A single tyrosine stood out in the site considered here. It sat on a target helix among acidic and basic side chains, close to a strand edge that offered isoleucine and leucine, so a binder had to satisfy both charge and grease within a small area. The target was an archaeal Sigma 54 modulation protein / S30EA ribosomal protein, possibly only one domain of it, and the binder was an 82-residue helical miniprotein. No binding was measured at any point: every structure and every effect described below was the output of a prediction model.

Target sequence: MEKTEQIQLKGIELLDEKEKKIADKLFDEYYTKIKRKIKNLTSLRIHIKEYNKEGKRKKYSINAETVSSGKIFKANSSDWNFAATIHDVFNKILTQAEHAYHTSDQH

Starting binder sequence: PMTVEEIKKLVESKEFKEKEKFIVKEIVKVGKEAIKNKDEEKLKKILDLRLQIMGKTNSAGLWEILNELRGKIFEKLEKLSQ

Structure prediction before any mutation:
Amino acid sequence: MEKTEQIQLKGIELLDEKEKKIADKLFDEYYTKIKRKIKNLTSLRIHIKEYNKEGKRKKYSINAETVSSGKIFKANSSDWNFAATIHDVFNKILTQAEHAYHTSDQH
Amino acid sequence: PMTVEEIKKLVESKEFKEKEKFIVKEIVKVGKEAIKNKDEEKLKKILDLRLQIMGKTNSAGLWEILNELRGKIFEKLEKLSQ
Repeated sequence: MEKTEQIQLKGIELLDEKEKKIADKLFDEYYTKIKRKIKNLTSLRIHIKEYNKEGKRKKYSINAETVSSGKIFKANSSDWNFAATIHDVFNKILTQAEHAYHTSDQH
Repeated sequence: PMTVEEIKKLVESKEFKEKEKFIVKEIVKVGKEAIKNKDEEKLKKILDLRLQIMGKTNSAGLWEILNELRGKIFEKLEKLSQ
């Protein structure tokens, strides 16, 4: 039981090959950032949904949740660009964490 | 050592949760050998299979192992494309 955190990734099996490559790269990069920013992470949940497939346009919706000791950060994002949706949802999580762990402006 | 196709069958099987540690150990072995042999086609197949495993496991430890393998494979593939 060396690691107590859990990662849940829903919706990835529905992605096409191009989307899977984008997800693979960006989830790895953001997981590293989340681990550094959020102390004692217990779970990371990511849920990907696709909408509006009529007319060949896909809209993506991603919900993300991080659970740590005493803190839960939730975010959602929707966009027609998959990579942008991933960037947006994770940056929202990271921003919440930054505010929660800083009591003053350090810029 | 198992082939990529044999590992893929285990990943898609009902036995995945019971054998996920073994499956990750095997894909790491196959990945290291493919890096050593400069086997670009096999490396790309391993990246695909790794992502499937990451979508099925809840273990952060196994996820981190697979991310490290991804880094090594990506680095090798860039060198092979030069």

The tyrosine was Y31 of the target. Its helix also carried D24, K25, F27, D28 and K35, while I7 and L9 lay on the neighboring strand. For the starting binder, the model did not settle on a trustworthy placement, so none of its contacts could be described. It served as the first reference.

The first variant carried the swap R70→E in helix 4 of the binder, and it was computed to be unfavorable. Neither the arginine nor the glutamate had a reliable placement against the target, so the contacts did not explain the result. The swap reversed the side chain's charge, but what that charge met on the target could not be read at this stage. The starting design remained the reference.

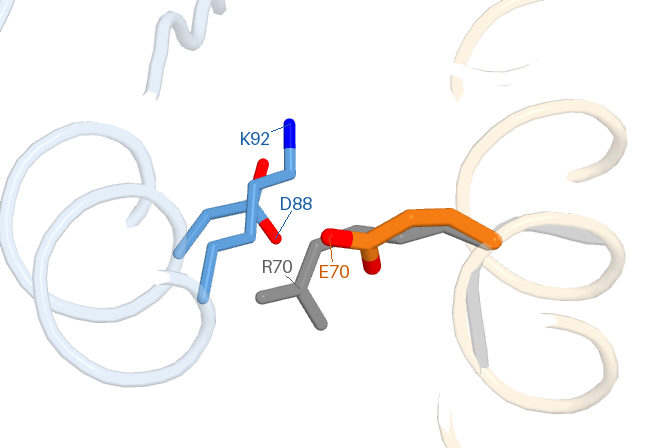
Binder swap R70→E, with the old side chain in gray, the new one in orange and target residues D88 and K92 in blue; the old binder is laid onto the new pose. Dashes in these pictures mark polar contacts in a single prediction; the text counts only contacts that most of the models share.

Next came L51→F, in helix 3 of the binder, which was computed to be strongly favorable. L51 had no dependable contacts to compare, but F51 was placed confidently against the target's L9, I12, K20, A23 and D24. The larger, aromatic side chain probably filled a mostly greasy pocket between strand and helix more fully than leucine could. This variant became the reference.

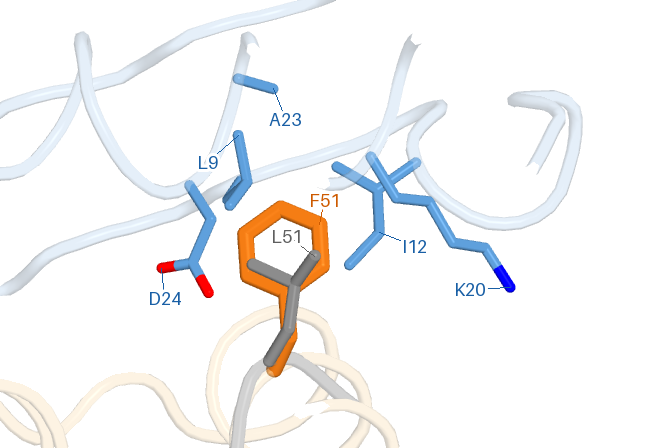
Binder swap L51→F beside target residues L9, I12, K20, A23 and D24.

One position earlier in helix 3, the swap R50→Y was computed to be strongly unfavorable. In the reference, R50 of the binder formed a salt bridge with D24 of the target. With Y50 the confident placement disappeared, and no contact could be assigned. Tyrosine is bulky but uncharged, so the loss of the ionic partner for D24 is a likely reason. The reference kept R50.

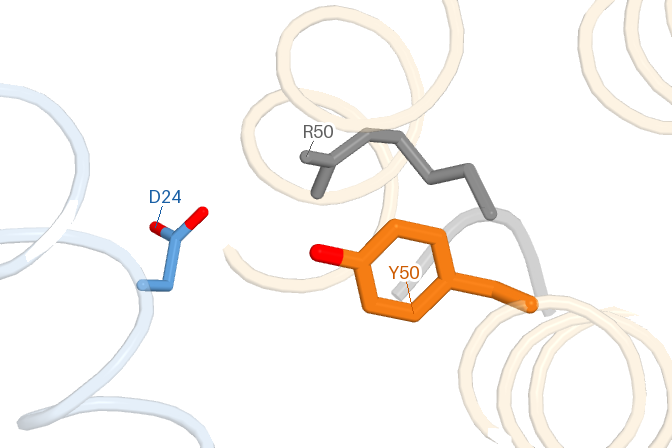
Binder swap R50→Y beside target residue D24.

The swap R70→L returned to helix 4 and was computed to be strongly unfavorable. With F51 in place, the role of R70 could now be seen: it lay against D24 and K25 of the target and made salt bridges with D24 and D28. L70 had no reliable placement. Leucine is greasy and carries no charge, so it presumably left the two target acids without a partner. The reference was unchanged.

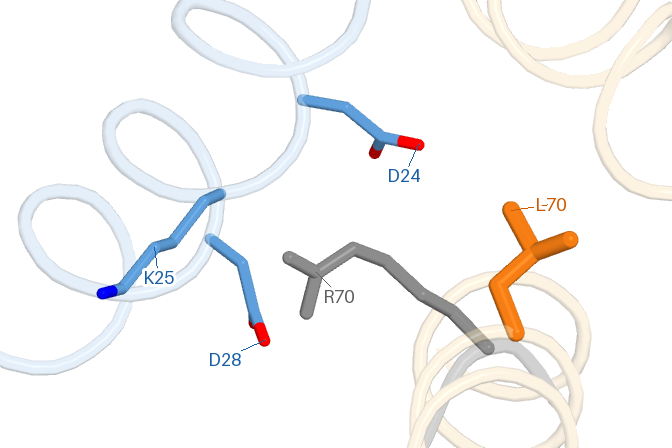
Binder swap R70→L beside target residues D24, K25 and D28, with the variant laid onto the earlier design's pose.

At another helix 4 position, W63→M was computed to be strongly unfavorable. The binder's W63 had rested against I7 on the target strand and Y31 on the target helix, touching both elements at once. M63 gave no trustworthy pose. Methionine is also greasy, but it is smaller and not aromatic, so the loss of broad contact surface may account for the drop. W63 stayed in the reference.

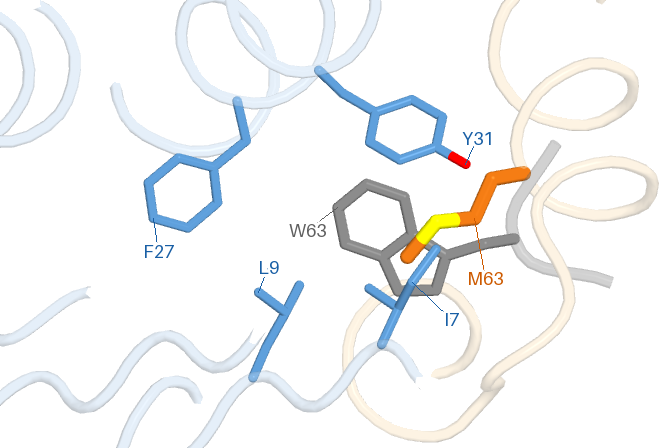
Binder swap W63→M beside target residues I7, L9, F27 and Y31.

The swap A60→F, near the start of helix 4, was computed to be strongly favorable. A60 had touched only E5 and I7 of the target. F60 kept both and added Q6, Y31, L41, T42, S43 and L44. Elsewhere, the binder's W63 gained contact with L9, and E64 no longer sat close to the like-charged E5. The simplest inference is that a large aromatic side chain covered surface that alanine was too small to reach. This variant became the reference, now carrying F51 and F60.

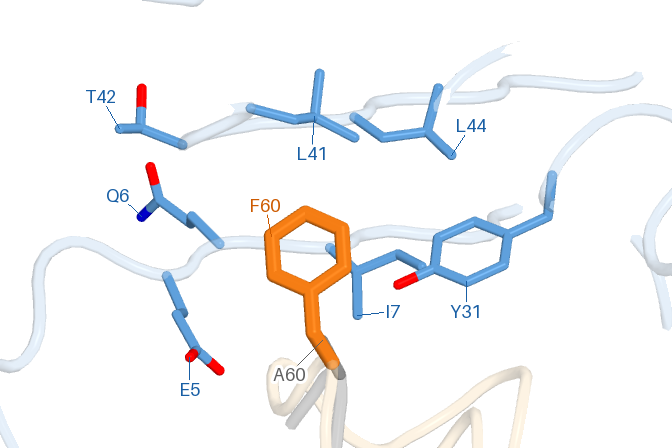
Binder swap A60→F beside target residues E5, Q6, I7, Y31, L41, T42 and L44.

A further variant at position 70, R70→H, was computed to be strongly unfavorable. The arginine's contacts with D24 and K25 and its salt bridges with D24 and D28 of the target were all lost, and H70 had no confident placement. Histidine is shorter than arginine and is largely uncharged at neutral pH, which probably made it a poor substitute opposite two acids. The reference retained R70.

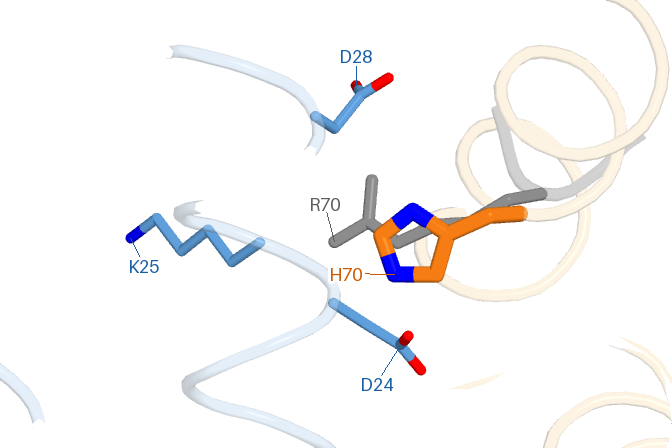
Binder swap R70→H beside target residues D24, K25 and D28.

In the loop between helices 3 and 4, T57→L was computed to be strongly unfavorable. The residue itself hardly changed its contacts: both T57 and L57 only grazed I7 of the target. The losses lay next door. N58 of the binder gave up its backbone-to-backbone hydrogen bond with I7 and its side-chain hydrogen bond to the I7 backbone, while F51 lost touch with L9. The larger, greasy leucine may have disturbed the loop, though the direct contacts do not show how. T57 stayed.

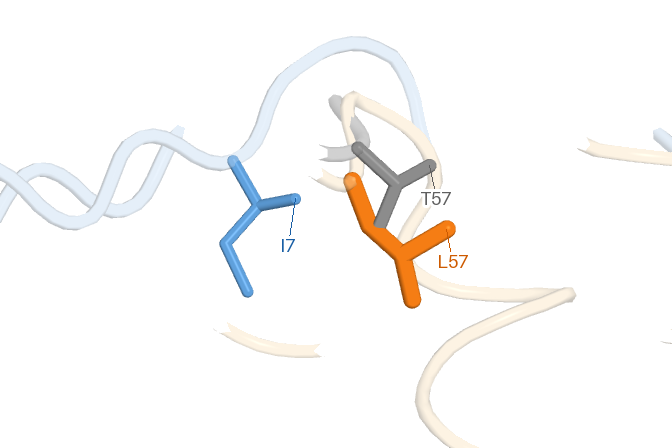
Binder swap T57→L beside target residue I7.

The swap F60→Q was computed to be unfavorable. Of the eight target residues that F60 had touched, Q60 kept only E5 and Y31, and it added a hydrogen bond to Y31. That one polar contact apparently did not make up for the greasy surface given up along the strand and the nearby loop. The reference kept F60.

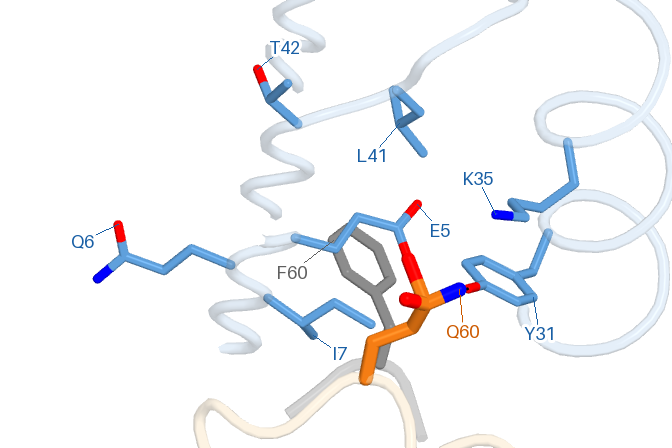
Binder swap F60→Q beside target residues E5, Q6, I7, Y31, K35, L41 and T42.

In helix 3, F51→V was computed to be strongly unfavorable. In the reference, F51 touched L9, I12, K20, A23, D24 and F27 of the target, whereas V51 reached only I12 and D24. Valine is greasy too, so the likely shortfall was size: the smaller side chain left much of the pocket uncovered. F51 was retained.

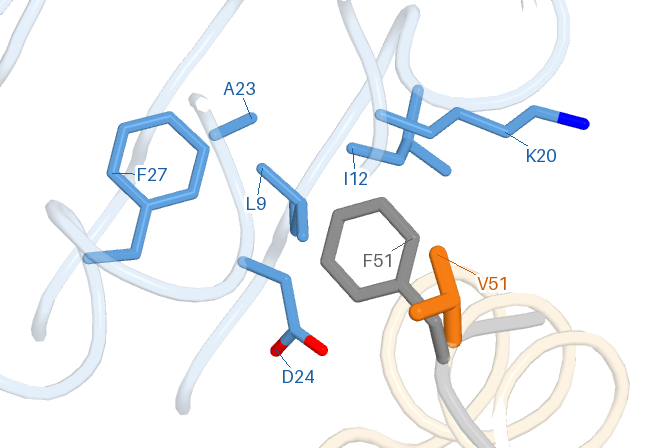
Binder swap F51→V beside target residues L9, I12, K20, A23, D24 and F27.

Position 60 was changed again in F60→K, which was computed to be strongly unfavorable. K60 formed a salt bridge with E5 of the target and still touched I7, but it lost the rest of the phenylalanine's contacts and came close to K35, which has the same charge. The binder's N67 also lost its contact with D28. One new ionic pair seems not to have paid for the lost greasy surface and the added repulsion. The reference did not change.

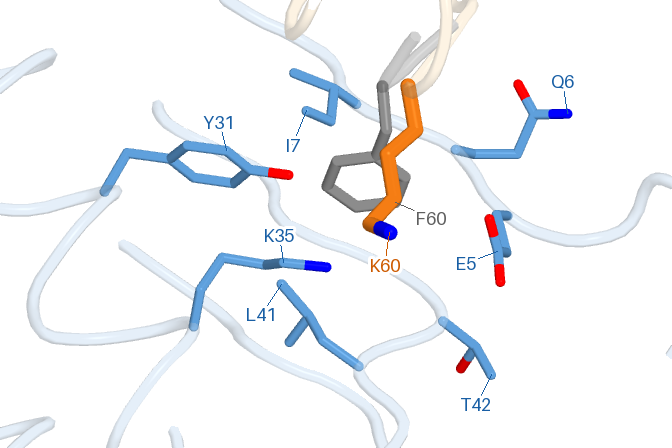
Binder swap F60→K beside target residues E5, Q6, I7, Y31, K35, L41 and T42.

The swap E64→Q, in the middle of helix 4, was computed to be strongly unfavorable. E64 of the binder had rested against Y31 of the target, hydrogen-bonded to it and formed a salt bridge with K35. Q64 is almost the same size but neutral, and it had no reliable pose. Because size barely changed, the missing negative charge opposite K35 is the most plausible reason. E64 stayed in place.

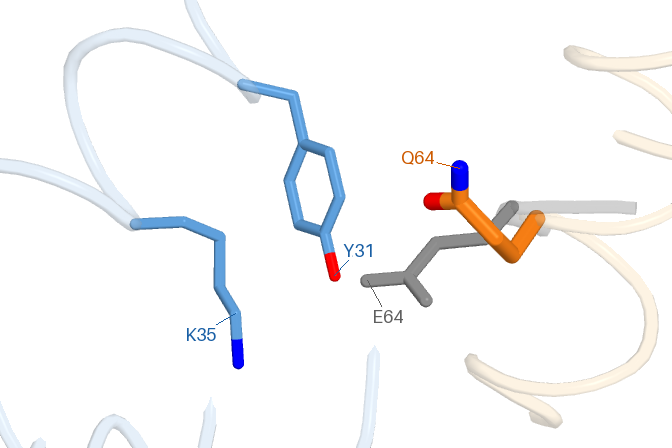
Binder swap E64→Q beside target residues Y31 and K35.

At the neighboring position, G61→D was computed to be roughly neutral. G61 had no steady contact with the target, while D61 touched M1. Nearby, N58 of the binder gained contact with E5 and a backbone-to-backbone hydrogen bond with Q6, and the backbone of F60 gained a hydrogen bond to Q6, but the F60 side chain moved off E5. These small gains and the loss may have roughly cancelled. The swap was not carried forward.

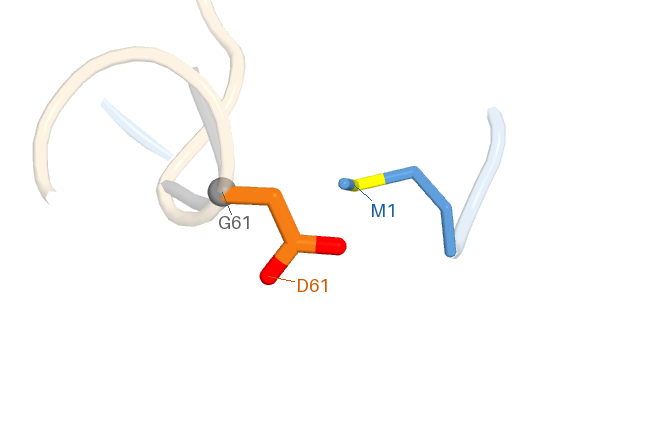
Binder swap G61→D beside target residue M1.

The swap E64→V was computed to be strongly unfavorable. It removed the same contacts that the glutamine variant had lost, namely those with Y31 and the salt bridge with K35, and again no confident placement remained. Valine is neither charged nor able to hydrogen-bond through its side chain, so it probably had nothing to offer K35. The reference kept E64.

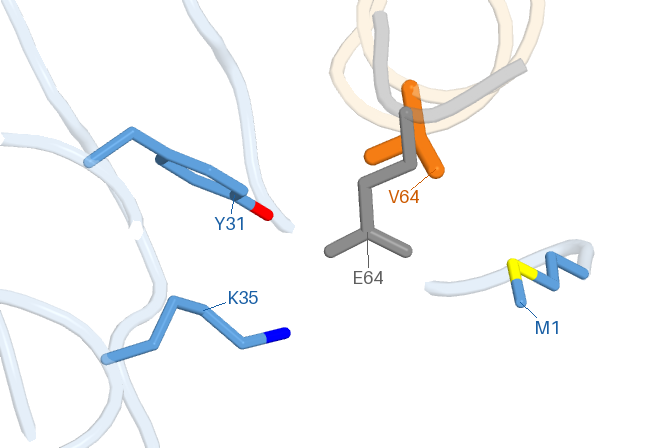
Binder swap E64→V beside target residues M1, Y31 and K35.

Further along helix 4, N67→L was computed to be favorable, by a plain rather than a large margin. N67 had touched only D28 of the target; L67 kept that contact and added Y31. The binder's N58 also gained contact with E5 and a backbone-to-backbone hydrogen bond with Q6, while F60 lost E5. A greasy side chain probably suited the face of Y31 better than polar asparagine did. This variant became the reference.

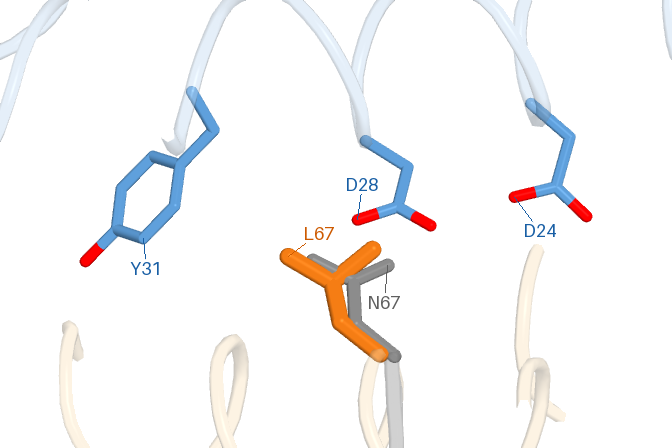
Binder swap N67→L beside target residues D24, D28 and Y31.

In helix 3, M54→V was computed to be strongly unfavorable. M54 had made only slight contact with L9 and D24 of the target, and V54 kept just the one with L9. The larger changes were in its neighbors: F51 and W63 of the binder both lost L9, although W63 gained L44. The shorter valine may have given the two aromatic residues less support, but the contacts do not settle the point. M54 remained.

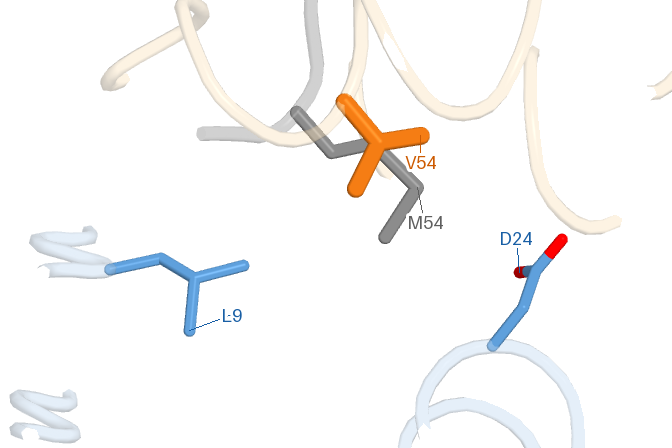
Binder swap M54→V beside target residues L9 and D24.

The swap R70→M was computed to be strongly unfavorable. Here the pose survived, and M70 still touched D24 and D28 of the target, but both salt bridges were gone. Elsewhere, D48 of the binder gained a salt bridge with K20, and F51 gained L15 but lost L9. Since methionine kept contact with both acids, the missing positive charge is the likeliest cause. The reference stood.

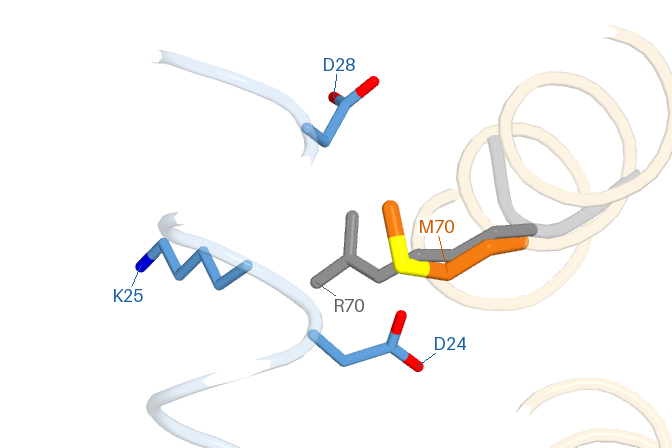
Binder swap R70→M beside target residues D24, K25 and D28.

The best design overall was therefore the one carrying L51→F/A60→F/N67→L, computed to be strongly favorable relative to the starting binder and placed confidently on the target.

Final binder sequence: PMTVEEIKKLVESKEFKEKEKFIVKEIVKVGKEAIKNKDEEKLKKILDLRFQIMGKTNSFGLWEILLELRGKIFEKLEKLSQ

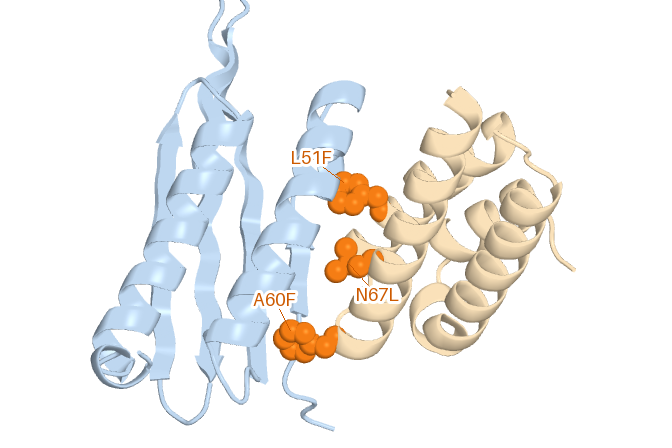
The complete final complex, with the target in pale blue, the binder in pale orange and the side chains that differ from the start as orange spheres.

The predictions favor a binder that brings grease to the strand side of this site and matched charges to its helix. Position 51 called for a large aromatic side chain: phenylalanine covered the pocket around L9, I12, A23 and F27, and both leucine and valine ranked below it. Position 60 also favored phenylalanine, which spanned I7, Y31, L41 and L44; alanine was too small, and glutamine and lysine gave up too much contact even when they gained a polar one. W63 bridged I7, L9 and Y31, and methionine did not replace it. At position 67, leucine against Y31 was preferred to asparagine.

Charge mattered just as much. R70 faced D24 and D28, and no neutral replacement sufficed, including a methionine that stayed in contact; glutamate also did worse, though that test was made before a reliable pose existed. R50 paired with D24, and tyrosine could not stand in for it. E64 served Y31 and K35, and neither glutamine nor valine held the pose. The predictions therefore advise against neutralizing these three positions, or setting a lysine near K35.

T57 and M54 made little contact themselves, yet the single swap tried at each was costly, so they are best left alone even though the reason is uncertain. Position 61 tolerated aspartate without benefit. N58, whose hydrogen bonds reached the backbone of I7, was never varied, so its importance remains an inference.